User: The target is a LysM domain protein from Chloracidobacterium.

Target sequence: MSATEKYRALIDMAHRHGVANFSASEENGVLTLSGSTTDAVQQEMLKAWQIIDPSLSAGDLVFAITADGQGSGQTYTVKPGDTLSRIAAQYGTTWQNIYEHNRDTIKNPDLIYPGQVIRIP

Starting minibinder: SYEELLKSFIERFEAALREQGDPRSAAVAFNKAGAEIRRKIKDESLERIGMQVLYRAYVEIREERQ

A model of the two together, with the target as the first chain:
Amino acid sequence: MSATEKYRALIDMAHRHGVANFSASEENGVLTLSGSTTDAVQQEMLKAWQIIDPSLSAGDLVFAITADGQGSGQTYTVKPGDTLSRIAAQYGTTWQNIYEHNRDTIKNPDLIYPGQVIRIP
Amino acid sequence: SYEELLKSFIERFEAALREQGDPRSAAVAFNKAGAEIRRKIKDESLERIGMQVLYRAYVEIREERQ
């Protein structure tokens, strides 16, 4: 069983939660996962990893998923008609705060797309 | 300071990683260093930067071995 097959649940979690700049690549029997996400999603992935490999010592996974340091643990999947201002109001924050924490994927704060996953600080 | 602690982690990691002769030992070394950063560096910006720098070092050394 390849490392990719063994850790499929982590790859699925990363896609479901919209881990930013997510990459999964296996070389020499070692799966490398990289990207950035919220603290809550990172912690969930670390827990799932420990269920698959309780000792964290099999050496077939490199866990390089970072938390962006903003702490809320929330993500939001953009729906048709959303703006950062409306999303920010739902979460009690500002659109500037959301934009600043998503600069890797949001280049224009007025342009977000249905299906896009954004971090809520 | 957390900056001095992070610099120390990176230096130790690079030395330890270059001593690892196989990909699995290198992966364990990376994960251990990453866990130490997440546990010991409480400044959120330095933690994130530290993980990014750690990962870049890991990738560079891995590519040197290919």
């Amino acid at each position: 069983m390849s490392a990719t097959e063994k850790y499929r649940a982590l790859i699925d979690m990363a896609h479901r939660h919209g881990v930013a700049n997510f990459s999964a690549s296996e070389e020499n029997g070692v799966l490398t996962l990289s990207g950035s996400t919220t603290d809550a999603v990172q912690q969930e992935m670390l827990k799932a990893w420990q269920i698959i490999d309780p000792s964290l010592s099999a050496g077939d996974l490199v866990f390089a998923i970072t938390a962006d340091g903003q702490g809320s643990g929330q993500t939001y999947t953009v729906k048709p008609g959303d703006t950062l201002s409306r999303i920010a109001a739902q979460y009690g924050t500002t659109w500037q705060n959301i934009y600043e924490h998503n600069r890797d994927t949001i280049k224009n704060p007025d342009l977000i797309y249905p299906g896009q996953v954004i971090r809520i600080p | 300071s957390y900056e001095e602690l992070l610099k120390s982690f990176i230096e130790r990691f690079e030395a330890a990683l270059r001593e690892q002769g196989d990909p699995r030992s290198a992966a364990v070394a990376f994960n251990k260093a990453g866990a130490e950063i997440r546990r010991k560096i409480k400044d959120e910006s330095l933690e994130r930067i530290g993980m990014q720098v750690l990962y870049r070092a890991y990738v560079e050394i891995r590519e040197e071995r290919q």

All structures and changes in binding discussed here are predicted, not measured.

After the binder substitution Glu44Ser, does binding to the target go down?

Model: No, it is predicted to go up. Glu44, in binder helix 3, only grazes target Gly69, while serine also brushes target Asp39 and Ala67. Removing a negative charge near an aspartate may ease repulsion. This mutant becomes the running best.

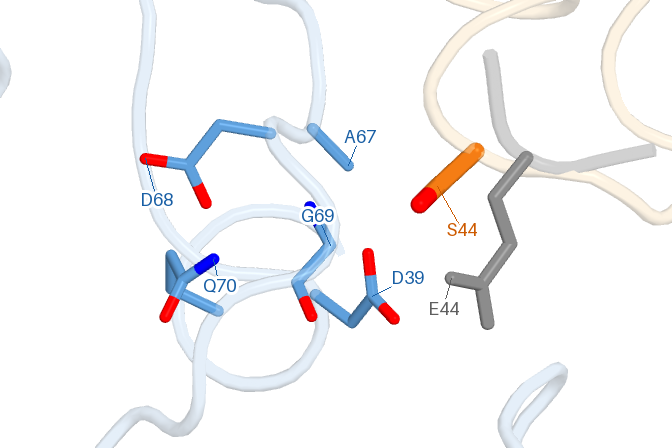
Glu44Ser, with the old side chain in gray, the new one in orange, and target Asp39, Ala67, Asp68, Gly69 and Gln70 in blue. Each close-up shows one of several predicted models, with close polar atoms joined by dashes; the text goes by what most predictions agree on, which may be fewer bonds.

User: For binding, is Ala29Val + Arg65Gln an upgrade or a downgrade?

Model: A predicted upgrade. Neither binder position 29 in helix 2 nor 65 in helix 3 has a lasting contact with the target, before or after. The contacts don't explain the gain, and neither substitution can be credited alone. Both carry forward.

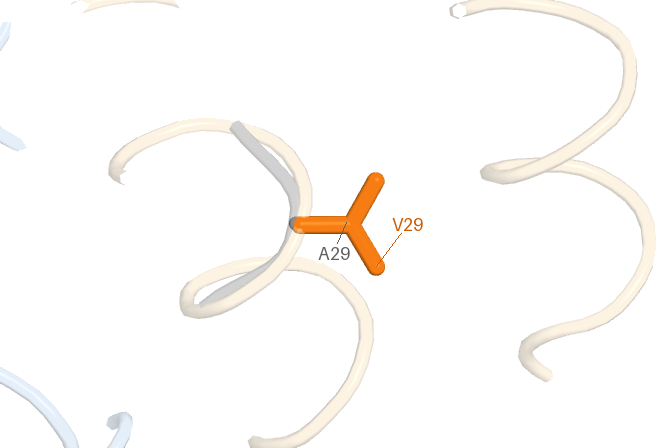
Ala29Val, with the old binder laid onto the new pose and no target residue near enough to draw.

User: Is it true that Met51Tyr + Tyr58Glu would leave binding unaffected?

Model: No, predicted binding drops sharply. In the running best, helix 3 rests Met51 against target Thr66 and Tyr58 against target Val62, but the mutant cannot be placed reliably. A rigid ring at 51 may crowd the interface, or glutamate at 58 may be a poor partner for a nonpolar valine. Neither is kept.

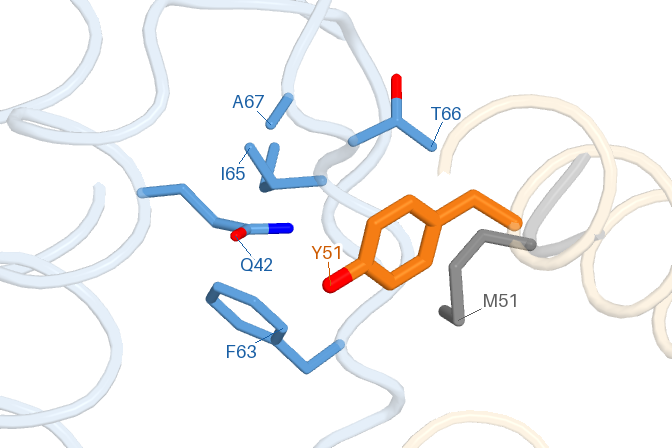
Met51Tyr laid onto the earlier design's pose, near target Gln42, Phe63 and Thr66.

User: Will Met51Leu let the binder engage the target more strongly?

Model: No, about as strongly, by prediction. Leucine lies against target Thr66 just as methionine does, which suggests that either medium-sized nonpolar side chain fills this spot. The running best retains Met51.

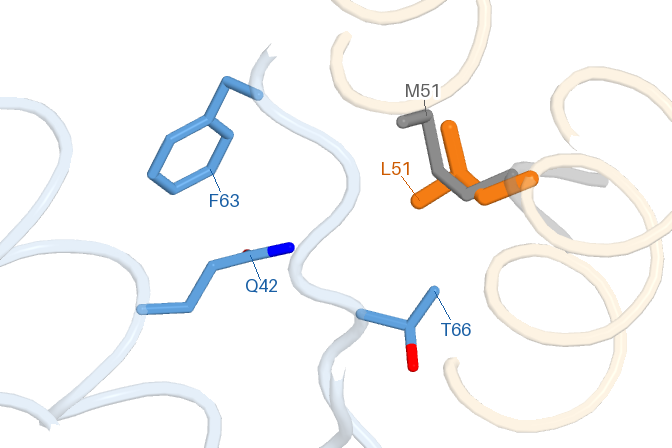
Met51Leu beside target Gln42, Phe63 and Thr66.

User: Phe30Trp + Leu46Val + Tyr55His: keep or toss?

Model: Toss; computed binding is far worse, with no dependable docked arrangement. Beforehand, binder Phe30 covers target Val62 and Ala64, and binder Tyr55 meets target Thr32, Ser34 and Ala64, all in strands. Binder Leu46 has no regular contact. Tryptophan may be too large for this surface, or histidine too small and polar, but the three effects cannot be separated.

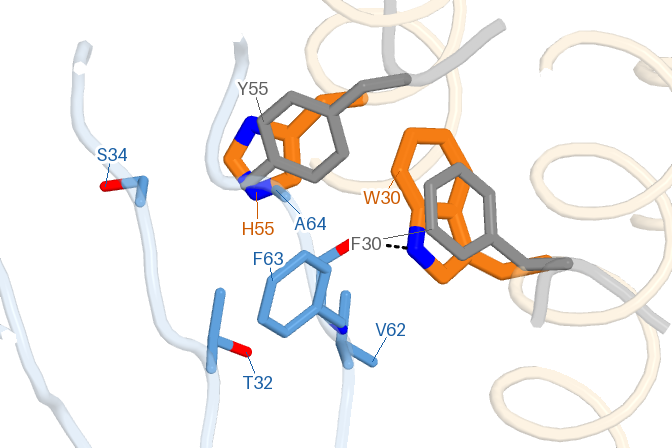
Phe30Trp and Tyr55His with target Thr32, Ser34, Val62, Phe63 and Ala64.

User: After Ala27Ile, does binding go down?

Model: Yes, it is predicted to fall steeply. Ala27, in binder helix 2, sits against Gly59 in a target loop, and with isoleucine no convincing complex emerges. Alanine facing glycine lets two backbones come very close, so a bulky, branched side chain probably forces them apart. Ala27 stays.

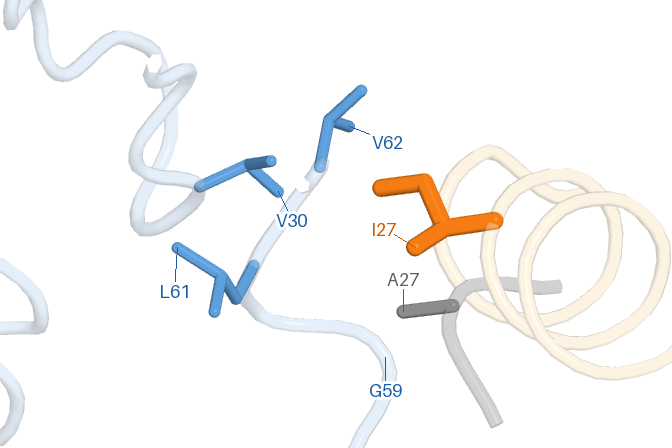
Ala27Ile among target Val30, Gly59, Leu61 and Val62.

User: Is the Glu3Trp mutant an upgrade or a downgrade?

Model: Neither; the prediction is a sideways move. Position 3, in binder helix 1, makes no persistent target contact with either side chain, so the large ring apparently adds no useful packing. It is not carried forward.

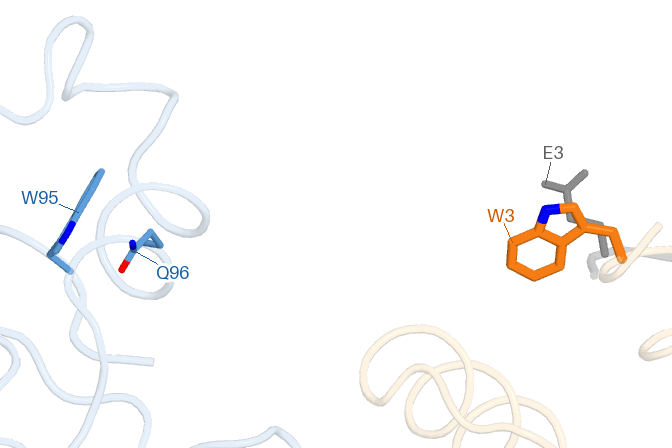
Glu3Trp with target Trp95 and Gln96.

User: Would Gln52Glu leave binding unaffected?

Model: No, binding is expected to rise. Gln52, in binder helix 3, only skims target Thr66, and glutamate has no settled target contact, so the contacts offer no clear reason for the gain. Glu52 joins the running best.

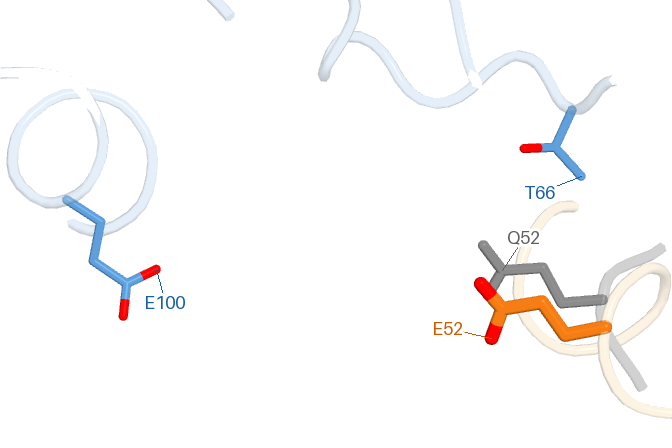
Gln52Glu with target Thr66 and Glu100.

User: Will Lys7Ala + Glu11Ala + Tyr55Phe make the binder hold on more strongly?

Model: Yes, more strongly in the prediction. In the running best, Tyr55 touches target Thr32 and Ala64. Phenylalanine keeps those contacts and also meets target Ser34, as tyrosine does in the starting design. Losing the hydroxyl may let the ring settle better on the strands. Binder positions 7 and 11, in helix 1, stay off the interface, but their alanines could favor the helix, so the credit cannot be assigned. All three carry forward.

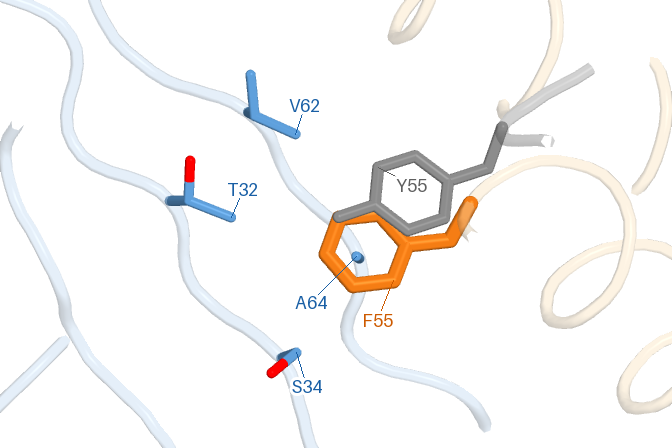
Tyr55Phe with target Thr32, Ser34, Val62 and Ala64.

User: Ser45Arg: keep or toss, binding-wise?

Model: Either, since modelled binding is about the same. Ser45, in binder helix 3, lightly touches target Glu100 and His101. Arginine could in principle pair with that glutamate, but it forms no stable contact. The running best keeps serine.

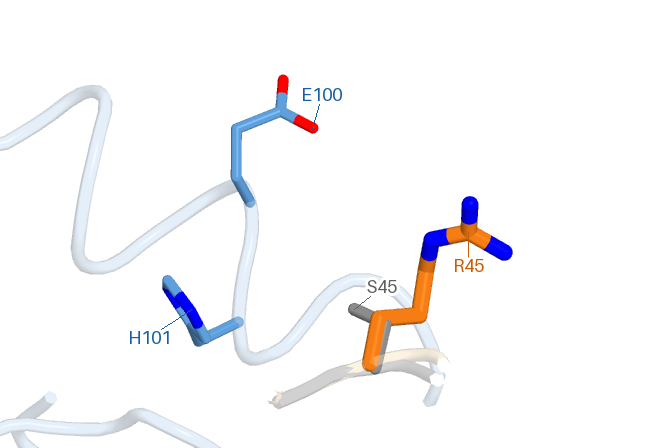
Ser45Arg with target Glu100 and His101.

User: Does binding go down after Leu5Arg + Met51Leu + Arg56Ala?

Model: No, it is predicted to stay level. Binder Leu51 again takes over methionine's contact with target Thr66, while binder positions 5 and 56 have no consistent target partner before or after. The interface seems little disturbed, and the running best is unchanged.

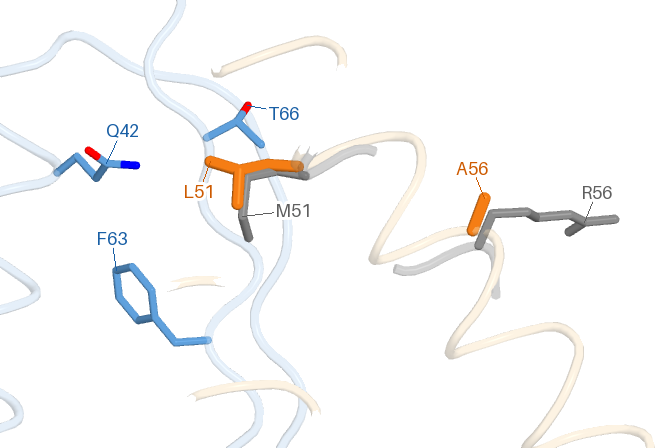
Met51Leu and Arg56Ala with target Gln42, Phe63 and Thr66.

User: Is Arg48Lys + Met51Leu an upgrade or a downgrade?

Model: Neither; computed binding hardly moves. Arg48, in binder helix 3, lies along target Thr66 and Asp68, whereas lysine lies along target Ala67 and Asp68. Binder Leu51 still meets target Thr66. Preserving the character of both side chains plausibly keeps the effect small. Neither is adopted.

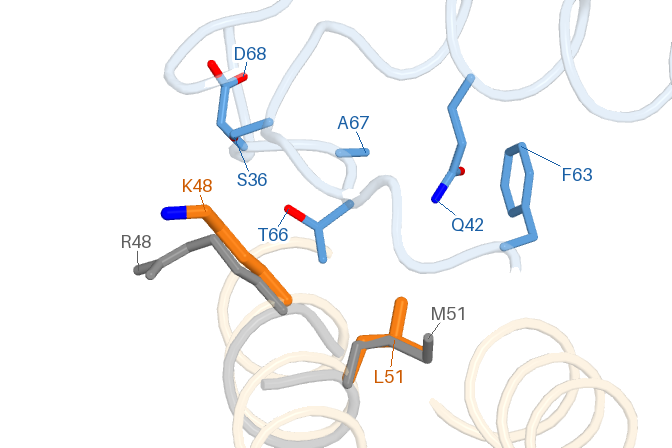
Arg48Lys and Met51Leu near target Phe63, Thr66, Ala67 and Asp68.

User: Is it true that Phe55Val would leave binding unaffected?

Model: No, a large drop is predicted. Binder Phe55 spans target Thr32, Ser34 and Ala64, while valine scarcely reaches Ala64 and loses the others. Being nonpolar is apparently not enough here: the position seems to need the reach and broad face of the ring. Phe55 stays.

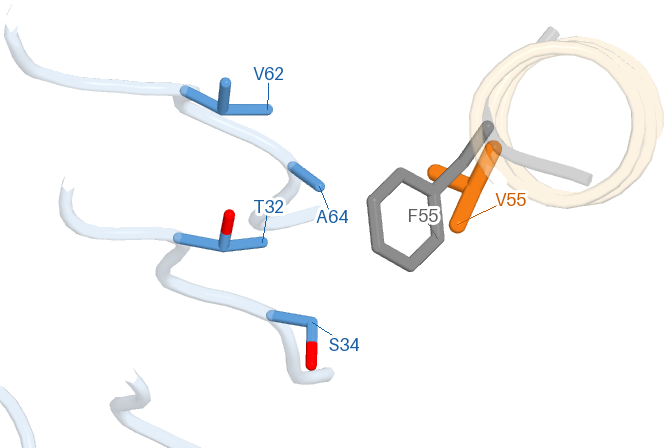
Phe55Val with target Thr32, Ser34, Val62 and Ala64.

User: Will Ala27Met + Phe30Met let the binder engage more strongly?

Model: No, far less strongly, according to the prediction, and its placement becomes uncertain. In the running best, Ala27 nestles against target Gly59 and Phe30 against target Val62 and Ala64. Crowding at 27 would agree with the Ala27Ile result, though losing the ring at 30 may also hurt. Both are discarded.

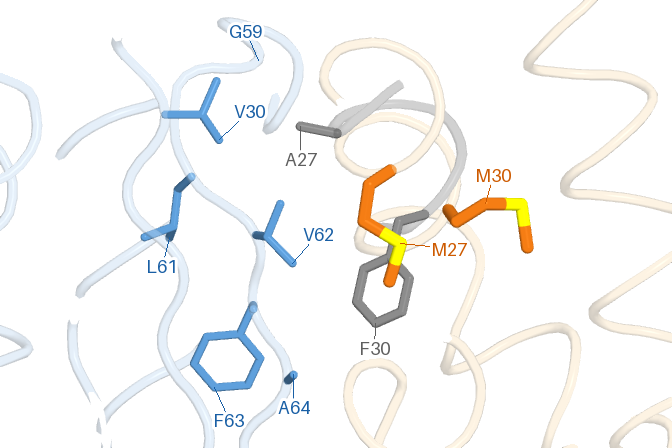
Ala27Met and Phe30Met laid onto the earlier design's pose, near target Gly59, Val62 and Ala64.

User: Glu19Arg + Met51Leu: keep or toss?

Model: Toss; predicted binding worsens. Binder Leu51 maintains the contact with target Thr66 and makes little difference in earlier mutants, so suspicion falls on the charge reversal at 19, in binder helix 1. Neither side chain there engages the target steadily, so the contacts leave the loss unexplained.

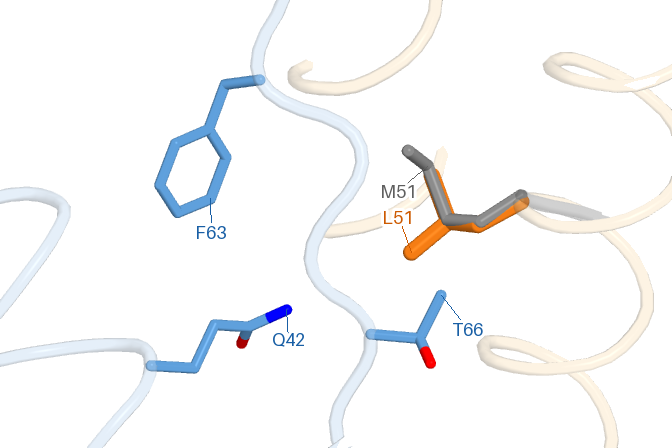
Met51Leu with target Gln42, Phe63 and Thr66.

User: After Arg48Ala, does binding go down?

Model: No, modelled binding stays level. Alanine gives up arginine's contact with target Thr66 but still touches target Asp68. Together with the lysine mutant, this suggests that binder position 48 needs neither length nor positive charge, despite the nearby aspartate. The running best retains Arg48.

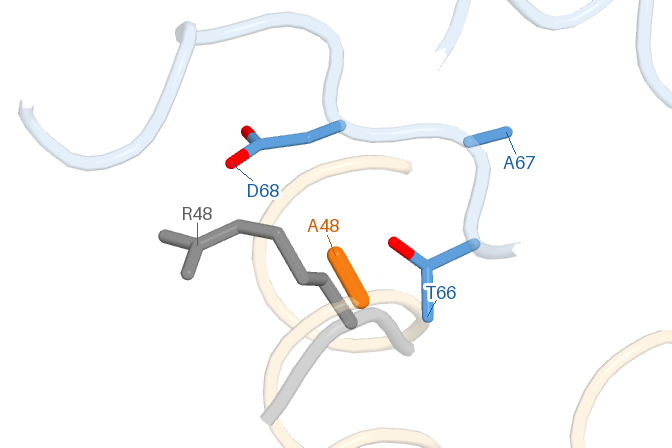
Arg48Ala beside target Thr66, Ala67 and Asp68.

User: For binding, is Asp43Asn an upgrade or a downgrade?

Model: Neither; a sideways move is predicted. Position 43 lies in a binder loop with no sustained target contact in either form, which may be why removing its charge matters little. Asp43 stays.

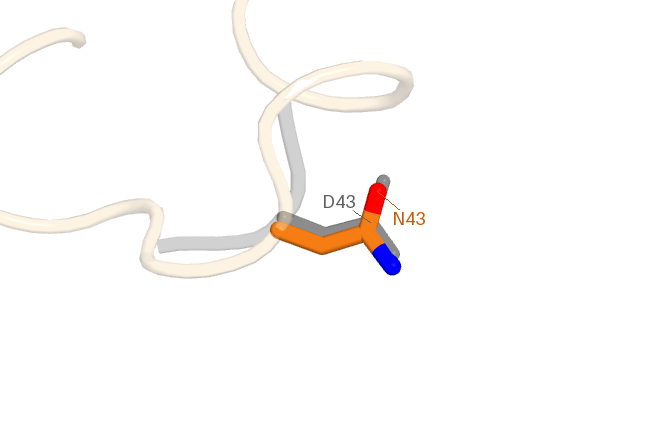
Asp43Asn, with no target residue near enough to draw.

User: Which design is best overall?

Model: The one carrying Lys7Ala + Glu11Ala + Ala29Val + Glu44Ser + Gln52Glu + Tyr55Phe + Arg65Gln. It is predicted to bind far better than the starting design, with a confidently modelled interface.

Its sequence: SYEELLASFIARFEAALREQGDPRSAAVVFNKAGAEIRRKIKDSSLERIGMEVLFRAYVEIREEQQ

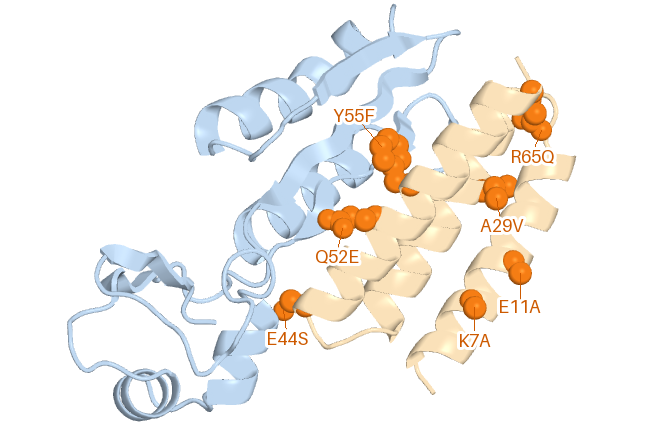
The whole final complex, with the target pale blue, the binder pale orange, and side chains that differ from the start as orange spheres.

User: What does this target want from a binder?

Model: The predictions favor close packing of binder helices 2 and 3 against the target's strands and nearby loops. The clearest preferences are a small residue at binder position 27, facing target Gly59, and a phenylalanine or tyrosine ring at 55, over target Thr32, Ser34 and Ala64.

They also favor retaining binder Phe30 against target Val62 and Ala64, and binder Tyr58 against target Val62, though these are changed only in combinations. Methionine or leucine suits position 51 against target Thr66, and position 48 accepts arginine, lysine or alanine. At the rim, serine is preferred to glutamate at 44, and glutamate to glutamine at 52.

Binder Asn31 rests on target Trp49 and hydrogen-bonds to the backbone of target Leu61 and Phe63. Binder Pro23, Arg24, Val28 and Arg38 meet target Asn28, Gly59, Ser57 and Leu46, respectively. These positions are never varied, so their needs remain untested.

The predictions argue against bulk at binder position 27, a short side chain at 55 and, less directly, arginine at 19.